Q: The target is the arsenate reductase ArsC from Tissierella sp. Yu-01.

Target sequence: MKKKVAFICVHNSCRSQMAEGWAKKLGSEVLEVYSAGTENYHEVKPLAVQVMEESGVDMRGHYPKLLSDIPEEVDILITMGCNVVCPFIPNSHSEDWGLDDPSGGPIEGYRITRDLIKEKVEALIRRVENNEL

Starting minibinder: SKKEREARQRKANAEMREFYRKMYEKHKKVLPGIGKLIIKYQLIAIALIFENRLDELPALYKAFEKEVERKVAEEKAKQ

Predicted complex (target, then binder):
């Protein structure tokens, strides 16, 4: 039975979108994947799309969502970086990944973030496969 | 200072999360729509915290509690 996972950042335009992309590509057999933000935003950041595509992750169809657009309750809640605010969604397990927001900076920051997120998603998938979550 | 402001914001955020977690656990069996209500009010609370308008949070929590009490009474009246 697949675990529902939600990846959350402020705008759902960069970090949480990268996480959604990696999780759908790598873990679709064990994860039901969602992402959302706490504020409206109109597009996934073009540089985020670009660096994900460099790694073979197709971001077509990705768009920013609000918390109200995803399930009210999930199994796993992942926040990308809770500097001052993280939301609450009813869940069985939650983590904060503490990632810096690369937005507004050079593309190399996006690539570093992309690769860090891949590693964390891979570890998450292994934990789910091993019934550790 | 910026550091002191952010510390107050983080504390307010932790209190917000705990408030809504408790409200969910307390009412989830009686009020099926409480998850949607929490998301609605929480988005307002999050905006207040980001804007450092922490003094407005108590009134928002009271408004949420009053709305939950009203809805719970309505659900119990159906039984």
């Amino acid at each position: 039975m697949k675990k529902k996972v939600a990846f959350i950042c402020v705008h759902n335009s960069c970090r949480s979108q990268m996480a959604e992309g990696w999780a759908k590509k790598l873990g679709s057999e064990v994860l039901e994947v969602y992402s959302a933000g706490t504020e409206n935003y109109h597009e996934v950041k073009p540089l985020a799309v670009q660096v994900m595509e460099e790694s073979g992750v197709d971001m077509r169809g990705h768009y920013p969502k609000l918390l109200s657009d995803i399930p009210e309750e999930v199994d796993i809640l992942i926040t990308m970086g809770c500097n001052v605010v993280c939301p609450f969604i009813p869940n069985s397990h939650s983590e904060d990944w503490g990632l810096d927001d690369p937005s507004g900076g050079p593309i190399e920051g996006y690539r570093i973030t992309r690769d860090l997120i891949k590693e964390k998603v891979e570890a998450l998938i292994r934990r789910v496969e091993n019934n550790e979550l | 200072s910026k550091k002191e402001r952010e510390a107050r914001q983080r504390k307010a955020n932790a209190e917000m999360r705990e408030f809504y977690r408790k409200m969910y656990e307390k009412h989830k069996k009686v009020l099926p729509g409480i998850g949607k209500l929490i998301i609605k009010y929480q988005l307002i609370a999050i905006a207040l915290i980001f804007e450092n308008r922490l003094d407005e949070l108590p009134a928002l929590y009271k408004a949420f509690e009053k709305e939950v009490e009203r809805k719970v009474a309505e659900e119990k009246a159906k039984q």

A: All structures and binding effects here are computed, not measured.

Q: The binder's I46, on helix 2, rests against target T38, V85 and P87. Is I46W likely to make the binder stickier?

A: No, likely far less sticky. No reliable pose emerges, perhaps because tryptophan is too bulky here. The starting design remains the template, the best so far.

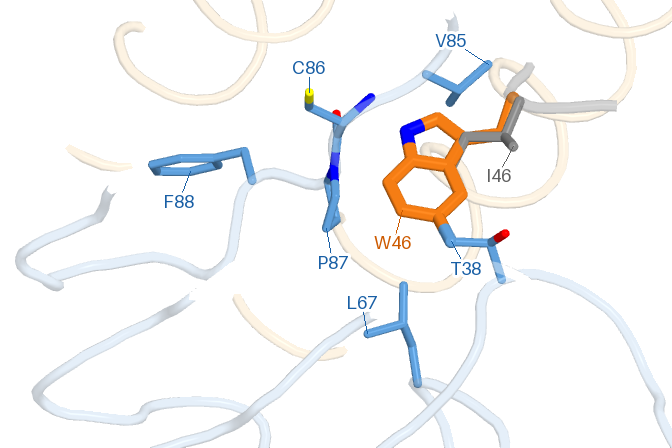
I46W near target T38, V85 and P87, with the old side chain gray, the new one orange and target residues blue. The close-ups each come from a single predicted structure, whose polar contacts are dashed; the text goes by what most predictions agree on, which may be fewer bonds.

Q: On helix 2, K36 touches target E72 and I49 touches target V85. Does the binder bind better with K36W/I49N?

A: No, it is predicted to bind far worse, with no dependable placement. Added bulk at 36 or lost hydrophobic contact at 49 could be responsible.

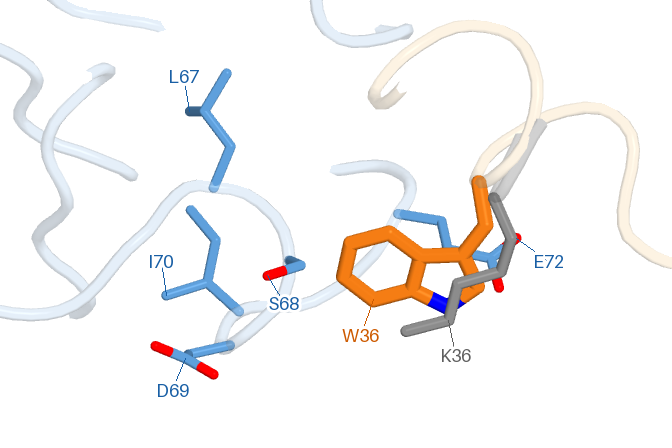
K36W, overlaid on the template's pose, near target S68 and E72.

Q: Y24, on helix 1, hydrogen-bonds to target E73 and leans on P90. What is the expected outcome of Y24I?

A: Likely impaired relative to the template. Isoleucine touches target F88 and P90 but cannot make the hydrogen bond, a plausible cause. Binder R21 also loses target F88.

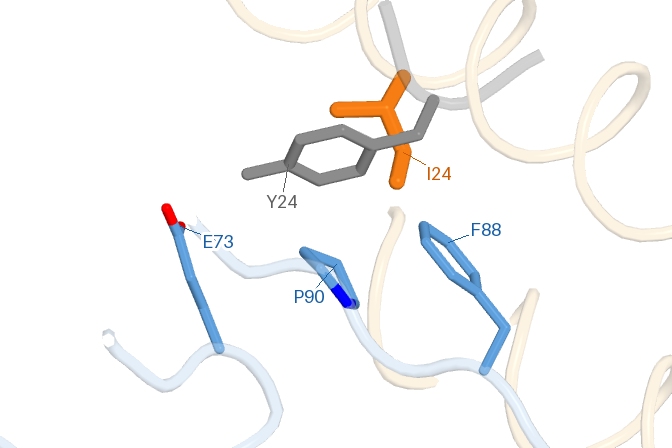
Y24I near target E73, F88 and P90.

Q: On helix 1, M16 grazes target C86 and F88, while Y20 lies against F88. Is M16R/Y20F likely to make the binder stickier?

A: No, likely less sticky. R16 hydrogen-bonds to the target backbone at V84 and V85, but F20 only brushes F88, and binder E6, Q9 and R10 leave V84. The new bonds may come at the expense of the helix's fit.

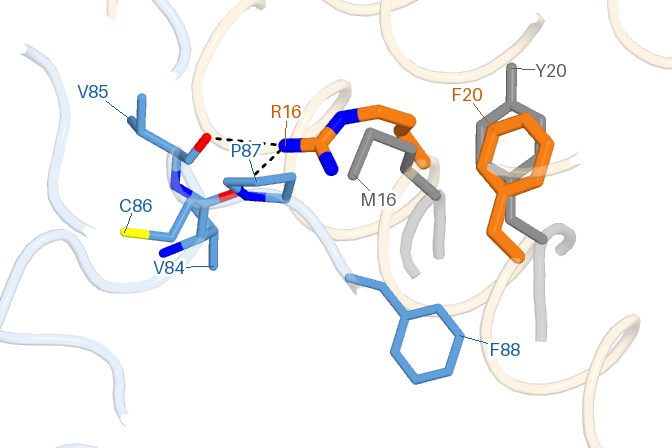
M16R/Y20F along target V84 to F88.

Q: Does the binder bind better with K36L/I49A, changing the residues that meet target E72 and V85?

A: No, far worse in the prediction. L36 keeps target E72 and makes a backbone hydrogen bond with it, but A49 has no lasting contact, and binder I39 loses target S68. Lost charge or lost packing could each matter.

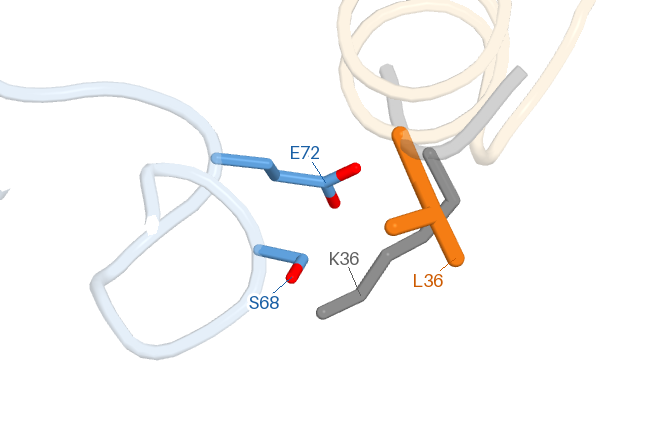
K36L near target S68 and E72.

Q: Q42, on helix 2, sits against target P87 and F88 and hydrogen-bonds to the F88 backbone. What is expected of Q42Y?

A: Likely severely impaired, with no credible pose. A ring probably cannot fit where the slimmer glutamine reaches the backbone.

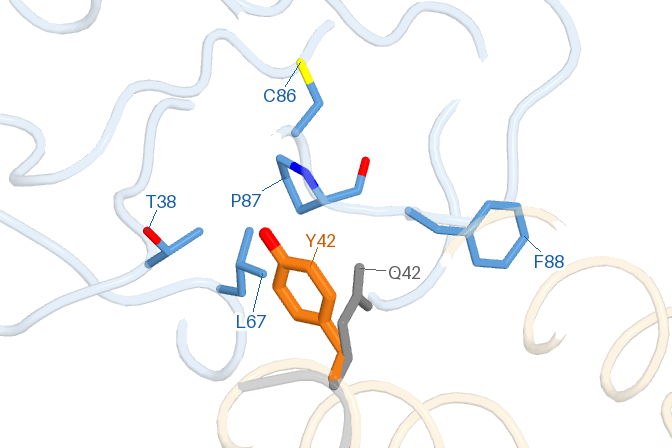
Q42Y, overlaid on the template's pose, near target P87 and F88.

Q: N13, on helix 1, touches target V85 and C86 and hydrogen-bonds to the C86 backbone; Y24 bonds to target E73. Is N13K/Y24F likely to make the binder stickier?

A: No, likely less sticky. K13 forms a salt bridge with target E39, and F24 touches target E73, F88 and P90, but the pose shifts. Both original hydrogen bonds vanish, and either loss may count.

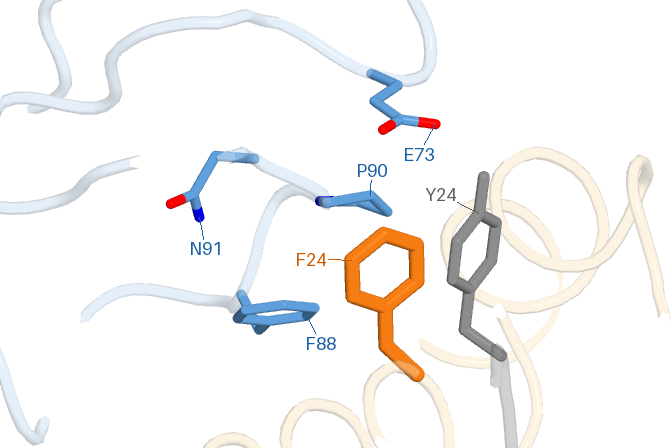
Y24F near target E73, F88 and P90.

Q: On helix 1, R10 contacts target N83 and V84, and R17 lies along target C86, P87 and F88. Does the binder bind better with R10T/R17L?

A: No, the prediction is worse. L17 keeps all three neighbors, while T10 scarcely reaches its two. The shorter reach may be the cost, though L17 could contribute.

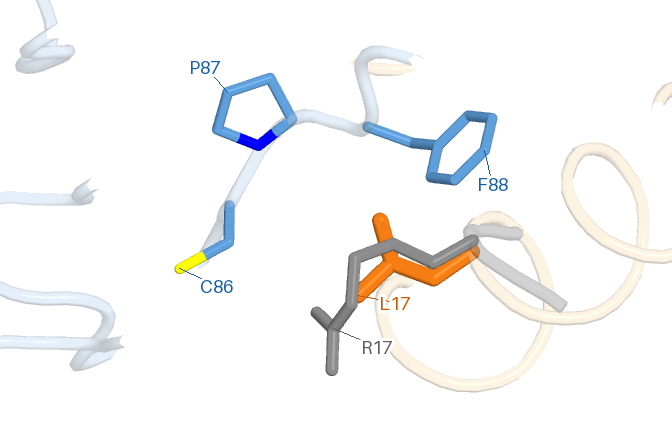
R17L near target C86, P87 and F88.

Q: G35, on helix 2, only skims target E72. What is the expected outcome of G35K?

A: Likely comparable to the template. Lysine meets target E72 and forms a salt bridge with E73, but water may compete for these charges, leaving little gain. The starting design is still the template.

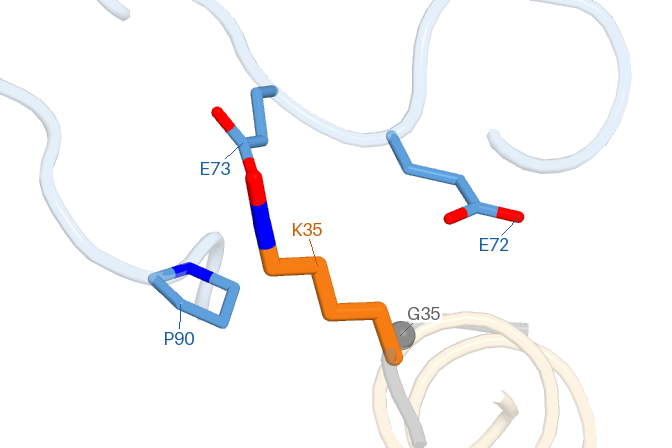
G35K near target E72 and E73.

Q: Is Q42E, at the residue bonded to the target's F88 backbone, likely to make the binder stickier?

A: Yes, likely stickier, and it becomes the template. Glutamate keeps glutamine's shape and contacts, and its charge may make it a stronger acceptor for a backbone NH. Binder Y24 also gains a hydrogen bond to target N91, and K36 a backbone one to target E72.

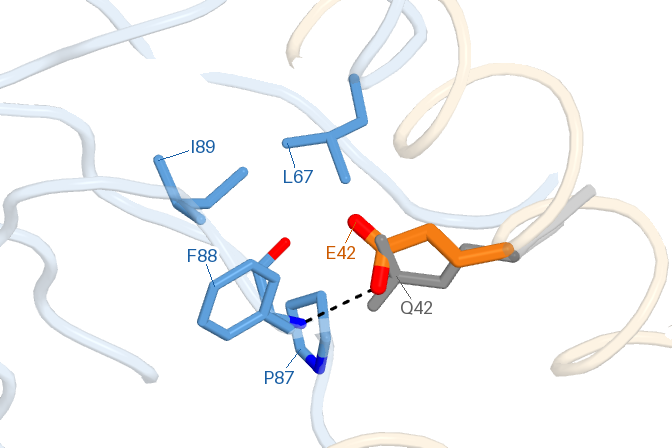
Q42E near target P87, F88 and I89.

Q: N13 now touches target V84, V85 and C86, still bonding to the C86 backbone. Does the binder bind better with N13Q?

A: No, it is modelled as far worse. Glutamine bonds to the backbone of all three, yet binder E6 and R10 lose target V84. The extra carbon may push helix 1 off this loop.

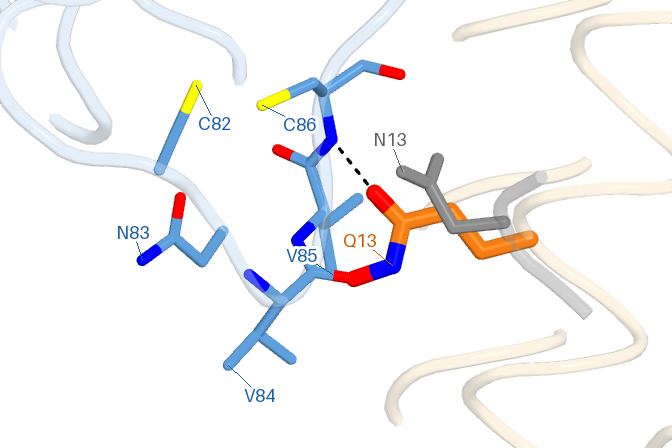
N13Q near target V84, V85 and C86.

Q: E42 holds target P87 and F88. What is expected of E42W?

A: Likely greatly impaired. As with tyrosine, no convincing pose forms, again suggesting too little room for a ring.

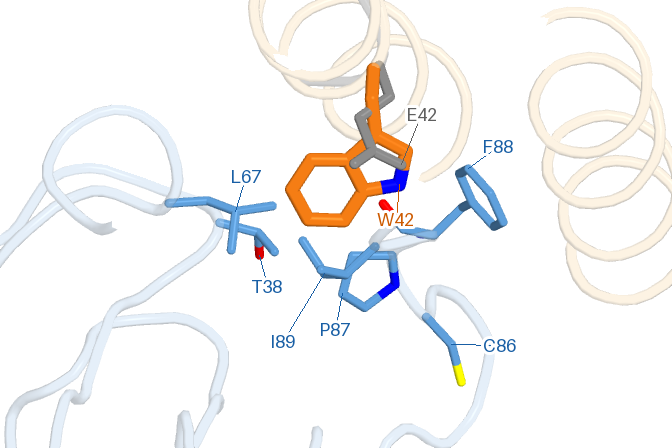
E42W, overlaid on the template's pose, near target P87 and F88.

Q: Binder I39, on helix 2, nestles against target L67, S68, E72 and I89. Is I39L likely to make the binder stickier?

A: No, likely less sticky. Leucine retains only L67 and S68; binder L43 also loses target L67, and Y24 loses target N91. Isoleucine's branching seems to fit this surface better.

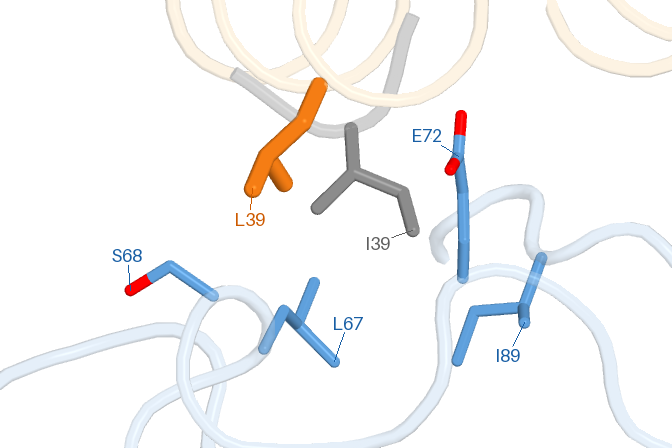
I39L near target L67, S68, E72 and I89.

Q: Does the binder bind better with N13R, replacing the asparagine against target V84 to C86?

A: No, it is predicted to be far worse, without a trustworthy pose. Every longer side chain tried here fares poorly, which suggests a tight space.

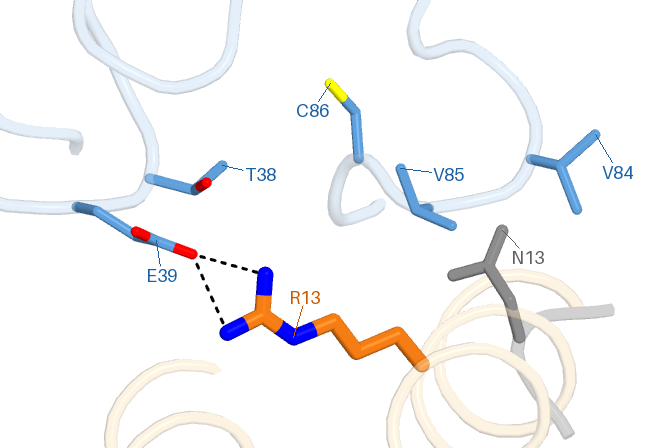
N13R near target E39, V84, V85 and C86.

Q: E6, on helix 1, touches target V84, and E42 bonds to the target's F88 backbone. What is the expected outcome of E6M/E42K?

A: Likely heavily impaired, with no settled placement. Lysine's side chain cannot accept a hydrogen bond, making it a natural suspect, but E6M is not tested alone.

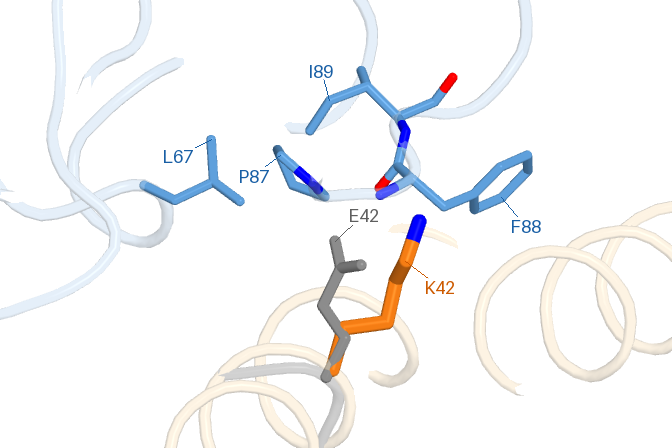
E42K, overlaid on the template's pose, near target P87 and F88.

Q: F50, on helix 2, rests on target V85. Is F50R likely to make the binder stickier?

A: Yes, likely stickier, and it joins Q42E in the template. Arginine hydrogen-bonds to target T38 and forms a salt bridge with target E39, probably using polar partners that phenylalanine cannot. The gain comes despite binder Y24 losing target N91.

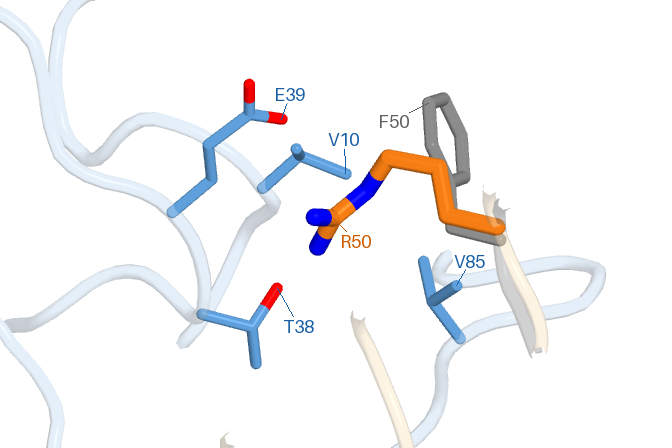
F50R near target T38, E39 and V85.

Q: Y20 lies against target F88, and I46 against target T38, V85 and P87. Does the binder bind better with Y20L/I46L?

A: Yes, it is predicted to bind better, and both mutations enter the template. The leucines touch the same residues as before, so contacts do not explain the gain. A closer fit or leucine's preference for helices may help, but neither mutation can be credited alone.

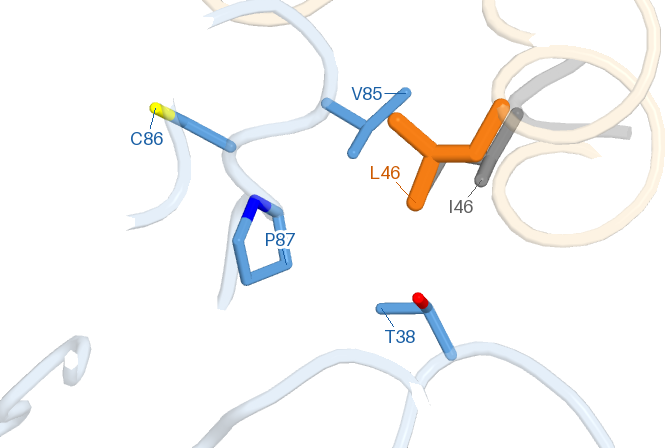
I46L near target T38, V85 and P87.

Q: L46 spans target T38, V85 and P87. What is expected of L46V?

A: Likely far weaker than the template. Valine no longer reaches P87, binder R17 loses target P87 and F88, and N13 loses target V84. Valine appears too small where tryptophan appears too large.

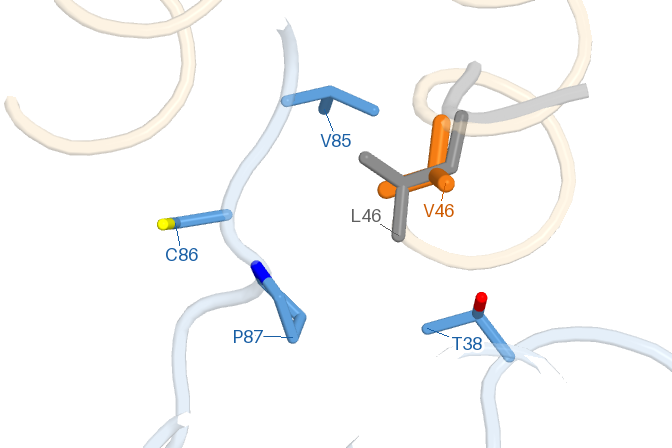
L46V near target T38, V85 and P87.

Q: Which design is best overall?

A: The one carrying Y20L/Q42E/I46L/F50R, predicted to bind far better than the start, with a confidently modelled interface.

Its sequence: SKKEREARQRKANAEMREFLRKMYEKHKKVLPGIGKLIIKYELIALALIRENRLDELPALYKAFEKEVERKVAEEKAKQ

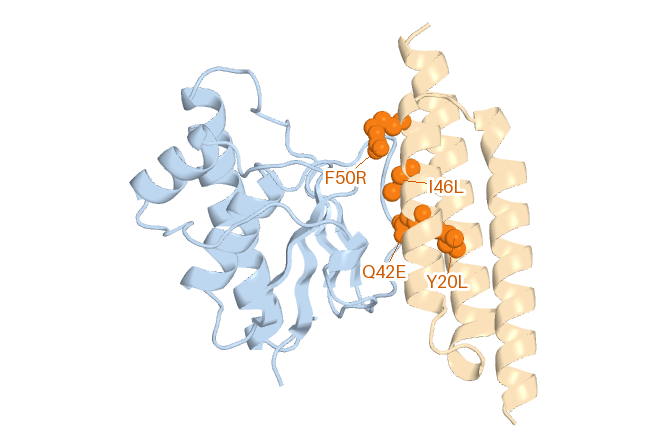
The final complex, with the target pale blue, the binder pale orange and the mutated side chains as orange spheres.

Q: What does this target want from a binder?

A: The predictions favor two helices holding the target's loop from N83 to P90. Along its backbone, they favor compact polar groups: binder N13 at target C86 and binder E42 at target F88.

Nonpolar contacts seem to need the right size and shape: isoleucine at binder 39 against target L67 and S68, and leucine or isoleucine at 46 against target T38, V85 and P87. Leucine at 20, against target F88, is favored together with L46.

Around these, the predictions favor arginine at binder 50 for target E39 and tyrosine at 24 for target E73. Binder R10, R17, K36 and I49 are worth keeping, though they are only changed in pairs.

They disfavor longer side chains at 13, aromatic rings and probably lysine at 42, leucine at 39, and tryptophan or valine at 46. An added salt bridge or hydrogen bond does not by itself bring a predicted gain, especially when helix 1 loses part of its hold on target V84.